Mutating a nanobody against ribonuclease P protein component 1

The target was ribonuclease P protein component 1 from unclassified Candidatus Bathyarchaeota: MNITPFDITKNEFIGLDVRISKSHNKQLIGMSGRIIDETRNTLMLRQGSKMIRIPKDIVHLNMSIPFGKMIEVDGRSIVARPEDRIKMRVRRW

The starting binder was a 112-residue nanobody: EVQLVESGGGLVQAGGSLRLSCVASGITVSIASLAWYRQPPGNERDWVATIQGDTTLYADSVKGRFTVSRDNAKNTLYLQMNSLEPEDTATYYCWDLDRDIWGQGTLVTVSS

Computed backbone of the complex, before any changes:
């Protein structure tokens, strides 16, 4: 069984540390922050006291996930409301 | 009800300029997170610029040529497009990032 029973699956991205690996704006590449909010089309990143909302479709993200692992995510592939996105991942299992 | 209405598109020669307007109702442009996107014929929508508070970000393909601004008295977002190139031909959309609300678009055609 590959599905995590932990309730934070619903907020899977909130709290994750990320680094932008590709972007339509090259000045964003290398920017890192913690996801503090997610909408259908955007992520809000916090870097210290600074916050910025970024459209998902303009970035690739290296996401730090549990056990010291990193995954690279094409931001276009996660354009969905958080509750719908979480359901979609379960279907893949 | 939130509405965004784009205008100012048209036919322009390469090297020319246009200013697009996005008139908002139901939201306050001065505090909203807003973006310009464009959809070239036969292609997917492509990000142009985002404005949030005092921060404006531009796609590298338009940086230095396009400028986003607000007129808070008219509740309007502008896109000033200079040094237009044929690849800038697209329908341009205004988008509210937080509410996921799009305008109907305004067509810009840049002739060589």
């Amino acid at each position: 069984m590959n599905i995590t029973p932990f309730d934070i699956t619903k907020n899977e991205f909130i709290g994750l540390d990320v680094r932008i690996s590709k972007s339509h704006n090259k000045q964003l590449i290398g920017m890192s922050g913690r996801i503090i909010d997610e909408t259908r089309n955007t992520l809000m990143l916090r870097q210290g006291s600074k916050m910025i909302r970024i459209p998902k479709d303009i970035v690739h993200l290296n996401m730090s996930i549990p056990f010291g692992k990193m995954i690279e995510v094409d931001g276009r592939s996660i354009v969905a409301r958080p509750e719908d996105r979480i359901k979609m991942r379960v279907r893949r299992w | 009800e939130v509405q965004l209405v784009e205008s100012g598109g048209g036919l322009v020669q390469a090297g020319g300029s246009l200013r697009l307007s996005c008139v908002a109702s139901g939201i306050t442009v001065s505090i909203a997170s807003l973006a310009w996107y464009r959809q070239p014929p036969g292609n997917e929508r492509d990000w142009v610029a985002t404005i949030q508070g005092d921060t404006t970000l531009y796609a590298d393909s338009v940086k230095g040529r396009f400028t986003v601004s607000r007129d808070n008295a008219k509740n309007t977002l502008y896109l000033q497009m200079n040094s237009l190139e044929p690849e800038d031909t697209a329908t341009y959309y205004c988008w509210d990032l937080d509410r996921d609300i799009w305008g109907q678009g305004t067509l810009v055609t840049v002739s060589s």

Each chain is numbered sequentially, without an antibody scheme. All complexes were modeled, and the binding outcomes were predicted from them rather than measured.

On one side of the site, binder Trp47, Leu57, Tyr58, Asp60 and Lys63 met the target's loop and helix from His24 to Leu28. On the other, CDR3 residues Trp95, Leu97, Asp98 and Asp100 covered target Asn41, Thr42, Arg53 and Pro55. Binder Gln52 hydrogen-bonded to the backbone of target Arg53, and binder Tyr37 to target Asp57. Each design was built from and compared with the best one so far, called the reference.

Relative to the starting reference, S33Q was predicted to bind far worse. Binder Ser33, in CDR1, had no steady target contact, and the glutamine variant could not be placed reliably, so contacts did not explain the drop.

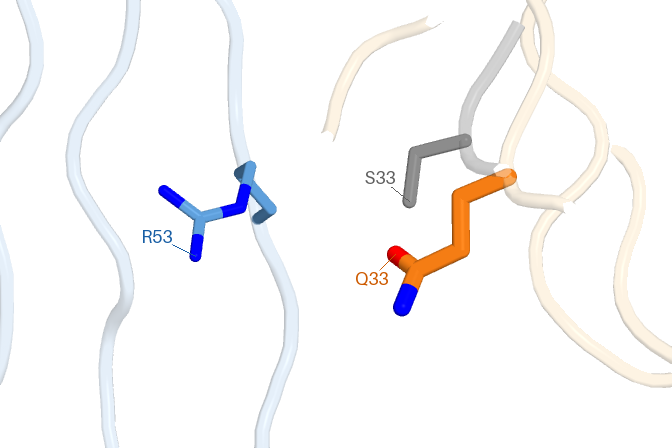
S33Q, with the old side chain in gray, the new one in orange and target Arg53 in blue. Here and below, any dashes link polar atoms that lie close in one sampled model; the description keeps to bonds found in a majority of the models.

Next to the reference, the T55R+L97P variant was computed to bind far worse. Binder Thr55 had only grazed target Ile52, whereas Leu97 had rested against target Thr42, Arg53 and Pro55. No dependable pose emerged. Proline may have distorted CDR3, but neither mutation was tested alone.

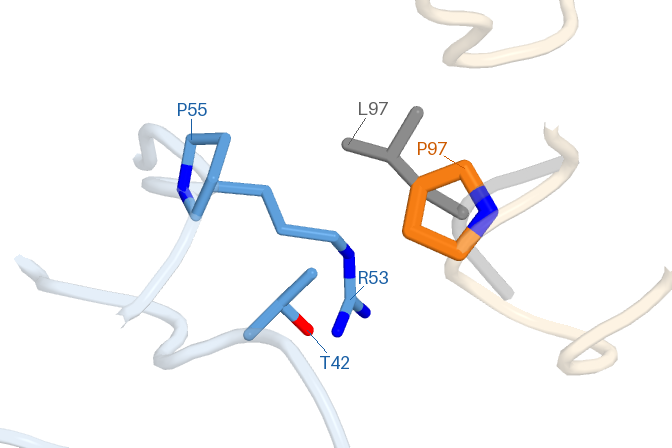
L97P beside target Thr42, Arg53 and Pro55.

The binder with D98S was expected to bind more tightly than the reference, and replaced it. This CDR3 position gave up a salt bridge to target Arg53 but still lay against that residue. Perhaps the charge pair had not repaid the cost of stripping water from aspartate.

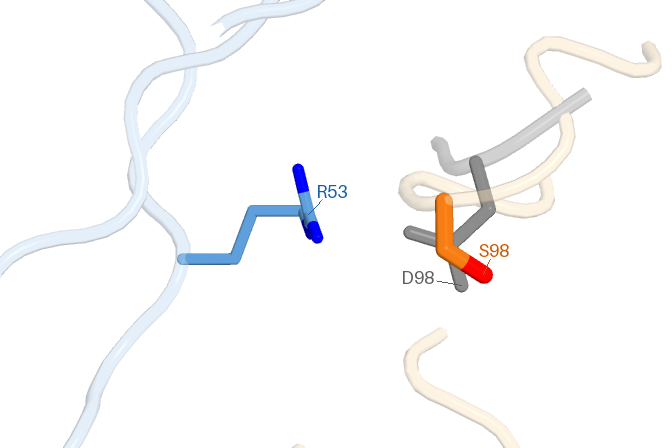
D98S beside target Arg53.

Relative to the new reference, L97M was predicted to bind better and was also kept. Methionine touched target Thr42, Arg53 and Pro55, as leucine had, while binder Thr50 gained contact with target Pro55. The flexible, unbranched chain may have let the surfaces settle together.

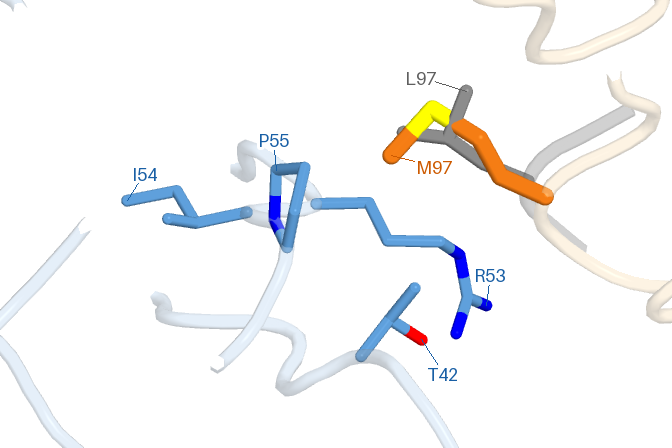
L97M with target Thr42, Arg53, Ile54 and Pro55.

Next to the reference carrying D98S+L97M, the S33Q variant was computed to bind better and was carried forward. Binder Gln33 leaned on target Arg53 and hydrogen-bonded to it. The same mutation had fared very poorly in the starting nanobody, so its value apparently depended on the CDR3 changes.

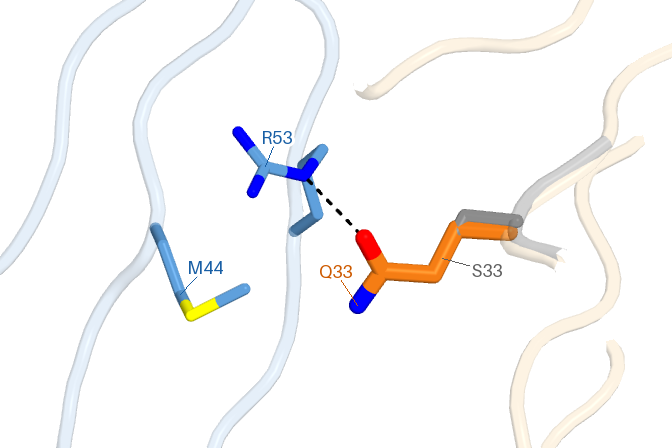
S33Q with target Met44 and Arg53.

The binder with W95Y was expected to bind about as tightly as the reference, which stayed. Binder Trp95 now spanned target Asn41, Thr42 and Pro55, of which tyrosine kept only Asn41. A new backbone hydrogen bond from binder Met97 to target Thr39, and contact between binder Asp100 and target Arg40, may have compensated.

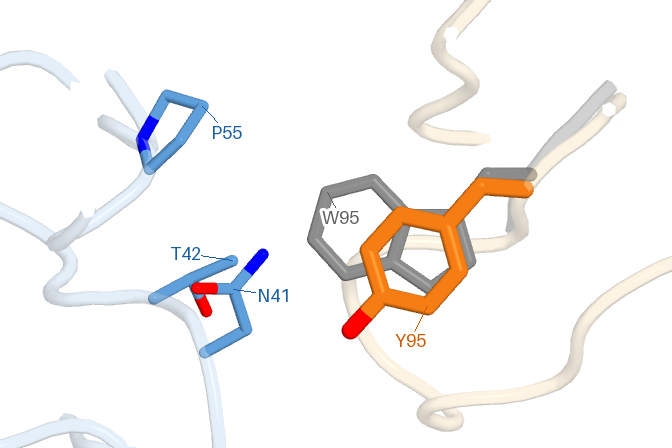
W95Y with target Asn41, Thr42 and Pro55.

Relative to the reference, L57F was predicted to bind far worse. In CDR2, phenylalanine kept the contact with target Leu28 and reached target Ile52, but binder Thr50 came off target Pro55. The larger ring may have shifted the fit, outweighing its added contact.

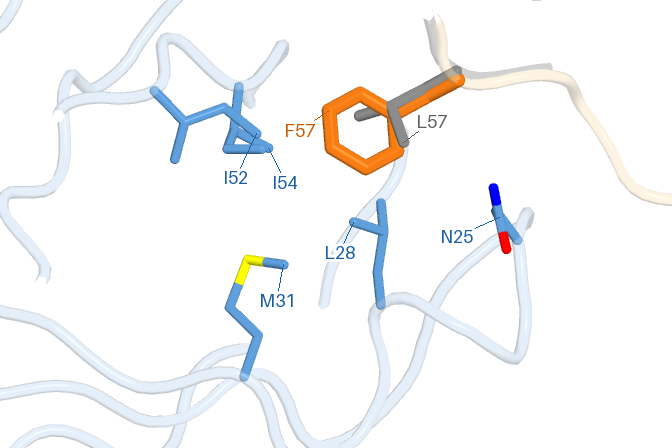
L57F among target Asn25, Leu28, Met31, Ile52 and Ile54.

The Y58R variant was computed to bind about as well as the reference and was not adopted. This CDR2 position hydrogen-bonded to target Asn25 through its backbone, which arginine did just as tyrosine had.

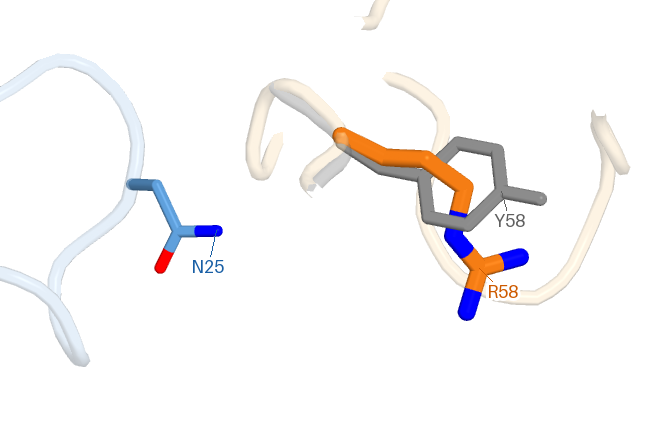
Y58R beside target Asn25.

With Y58K, expected binding was about level with the reference, which again stayed. The bond to target Asn25 persisted, suggesting that the main chain mattered more here than a ring or a charge.

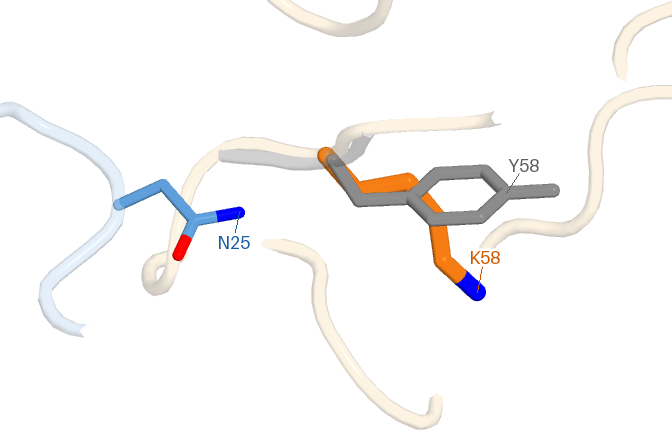
Y58K beside target Asn25.

Against the reference, W95G was predicted to bind far worse. Glycine had no lasting hold on target Asn41, Thr42 or Pro55. Binder Gln33 also lost its hydrogen bond to target Arg53, while binder Thr50 and Gln52 parted from target Pro55 and Ile52, respectively. The tryptophan seemed to brace the wider interface.

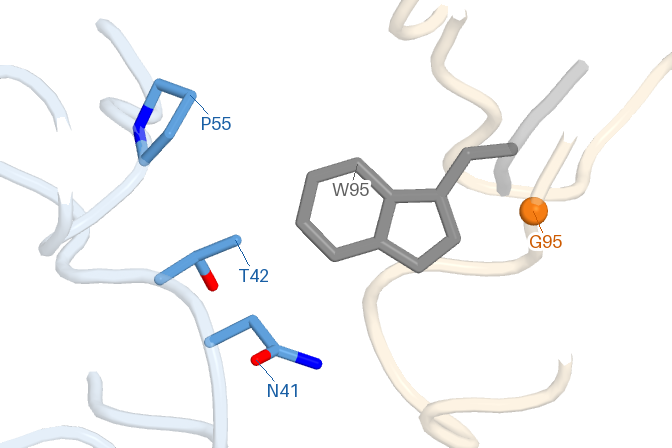
W95G with target Asn41, Thr42 and Pro55.

Next to the reference, the Q52W+D100Q variant was computed to bind far worse. Binder Gln52 had touched target Ile52 and Arg53 and bonded to the latter's backbone. Binder Asp100 had formed a salt bridge with target Arg40 and a hydrogen bond with Asn41. The variant's placement was too uncertain to tell whether added bulk, lost polar bonds or both were responsible.

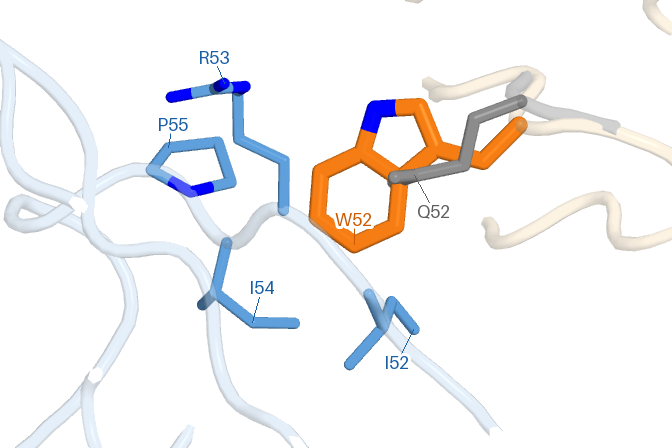
Q52W laid onto the earlier design's pose, with target Ile52, Arg53, Ile54 and Pro55.

The binder with T50S+A59M, both in CDR2, was expected to bind far less tightly than the reference. Serine lost threonine's contact with target Pro55, while binder residue 59 merely brushed target His24 before and after. The missing methyl group was a plausible cause, though methionine could have contributed.

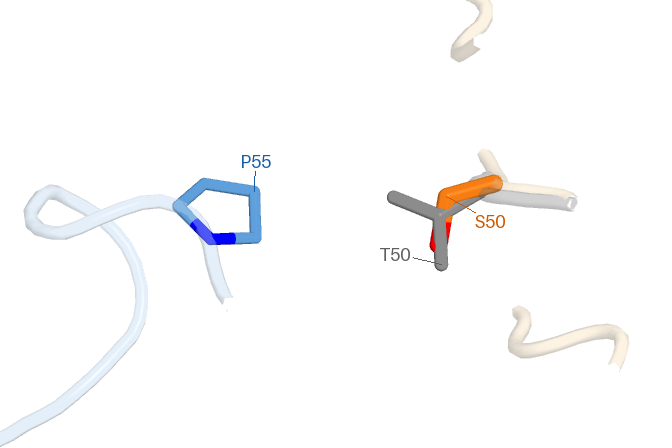
T50S beside target Pro55.

Relative to the reference, Q52G was predicted to bind far worse. Glycine gave up the packing against target Ile52 and Arg53 and the bond to the Arg53 backbone, and binder Trp95 left target Thr42. Although binder Leu57 reached target Ile52, that apparently could not replace a glutamine amide anchored to the target strand.

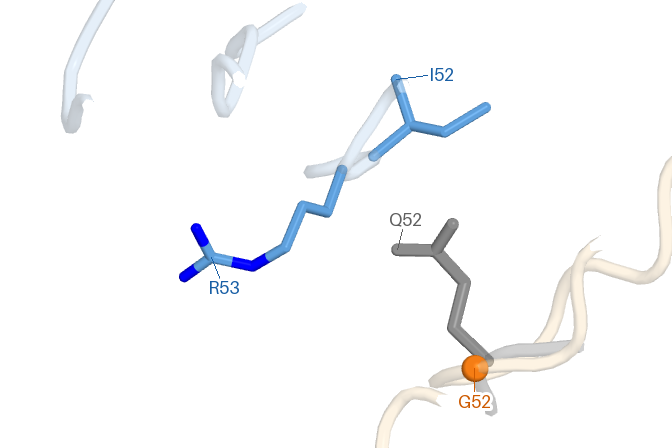
Q52G with target Ile52 and Arg53.

The Q33W+W95T variant was modeled as binding worse than the reference. Binder Trp33 spread over target Thr42, Arg53, Ile54 and Pro55 but lacked glutamine's hydrogen bond, and Thr95 made no stable contact. Binder Met97 gained a backbone bond to target Asn41, while binder Thr50 and Gln52 lost packing. The drop was smaller than with W95G, so the new ring may have partly replaced the old, though this was not isolated.

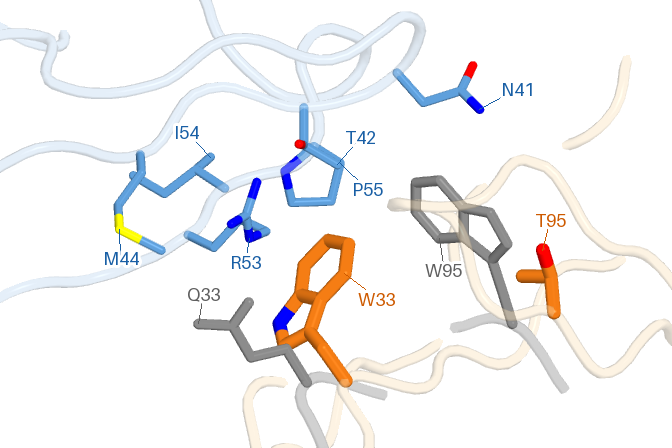
Q33W+W95T with target Asn41, Thr42, Met44, Arg53, Ile54 and Pro55.

The binder with T50L+Y58H was expected to bind more tightly and became the reference. Like their predecessors, binder Leu50 sat against target Pro55 and binder His58 bonded through its backbone to target Asn25. A larger nonpolar side chain may have suited the proline ring, but the gain could not be assigned to either mutation.

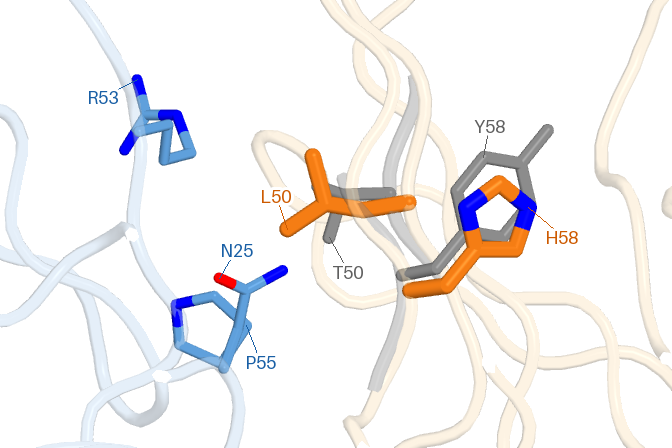
T50L+Y58H with target Asn25, Arg53 and Pro55.

Relative to this reference, S98Q was predicted to bind about the same and was not kept. Glutamine lay against target Arg53 as serine had, suggesting room for neutral polar side chains of different lengths.

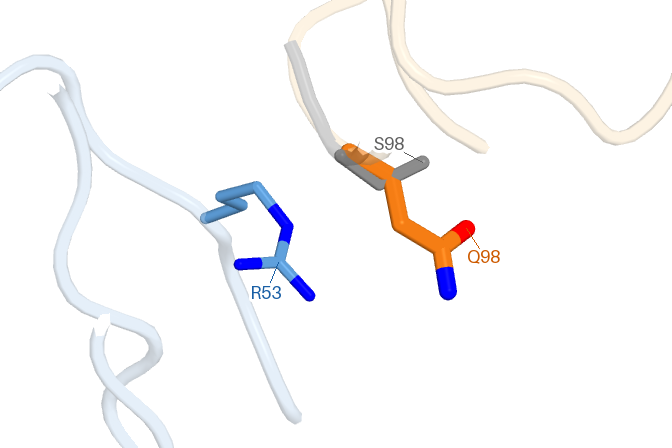
S98Q beside target Arg53.

Next to the reference, the W95H variant was computed to bind worse. Histidine retained target Asn41 but lost Thr42 and Pro55, and binder Tyr37 stopped packing against target Asp57. Binder Met97 picked up target Thr42 and Arg53, and binder Asp100 touched target Arg40, seemingly too little to offset the smaller, more polar ring.

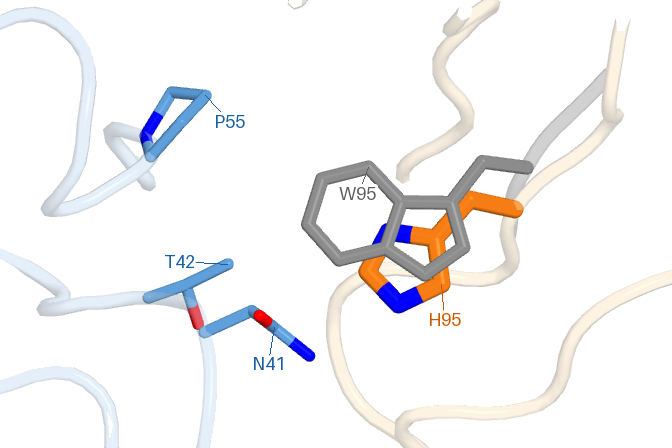
W95H with target Asn41, Thr42 and Pro55.

The best design carried S33Q+T50L+Y58H+L97M+D98S, had a confidently modeled interface and was predicted to bind far better than the start. Its sequence was: EVQLVESGGGLVQAGGSLRLSCVASGITVSIAQLAWYRQPPGNERDWVALIQGDTTLHADSVKGRFTVSRDNAKNTLYLQMNSLEPEDTATYYCWDMSRDIWGQGTLVTVSS

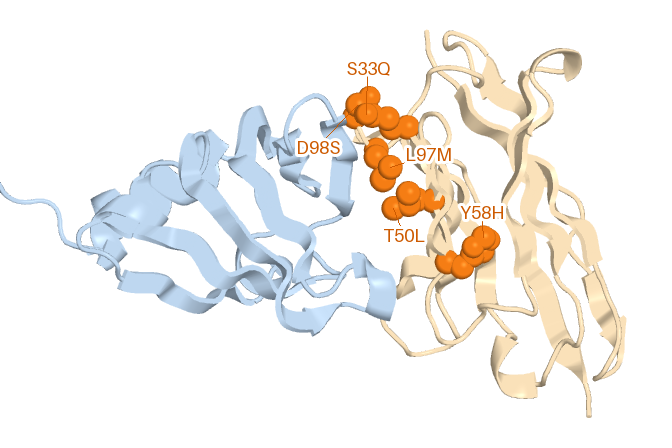
The final complex, with the target in pale blue, the binder in pale orange and the mutated side chains as orange spheres.

The predictions favored nonpolar cover for target Pro55, supplied by binder Leu50, Met97 and a large aromatic at position 95, where tyrosine roughly matched tryptophan despite losing that contact. Around target Arg53 they favored neutral polar binder residues: Gln52, serine or glutamine at 98, and Gln33 once D98S+L97M was present. Binder Tyr37, Trp47 and Asp60 supplied framework contacts but were never varied, while position 58 bonded through its backbone and tolerated several side chains.

The predictions argued against glycine at binder position 52 or 95, histidine at 95 and phenylalanine in place of Leu57. Binder Pro97, Trp52 and Ser50 also looked risky, though each appeared only alongside another mutation.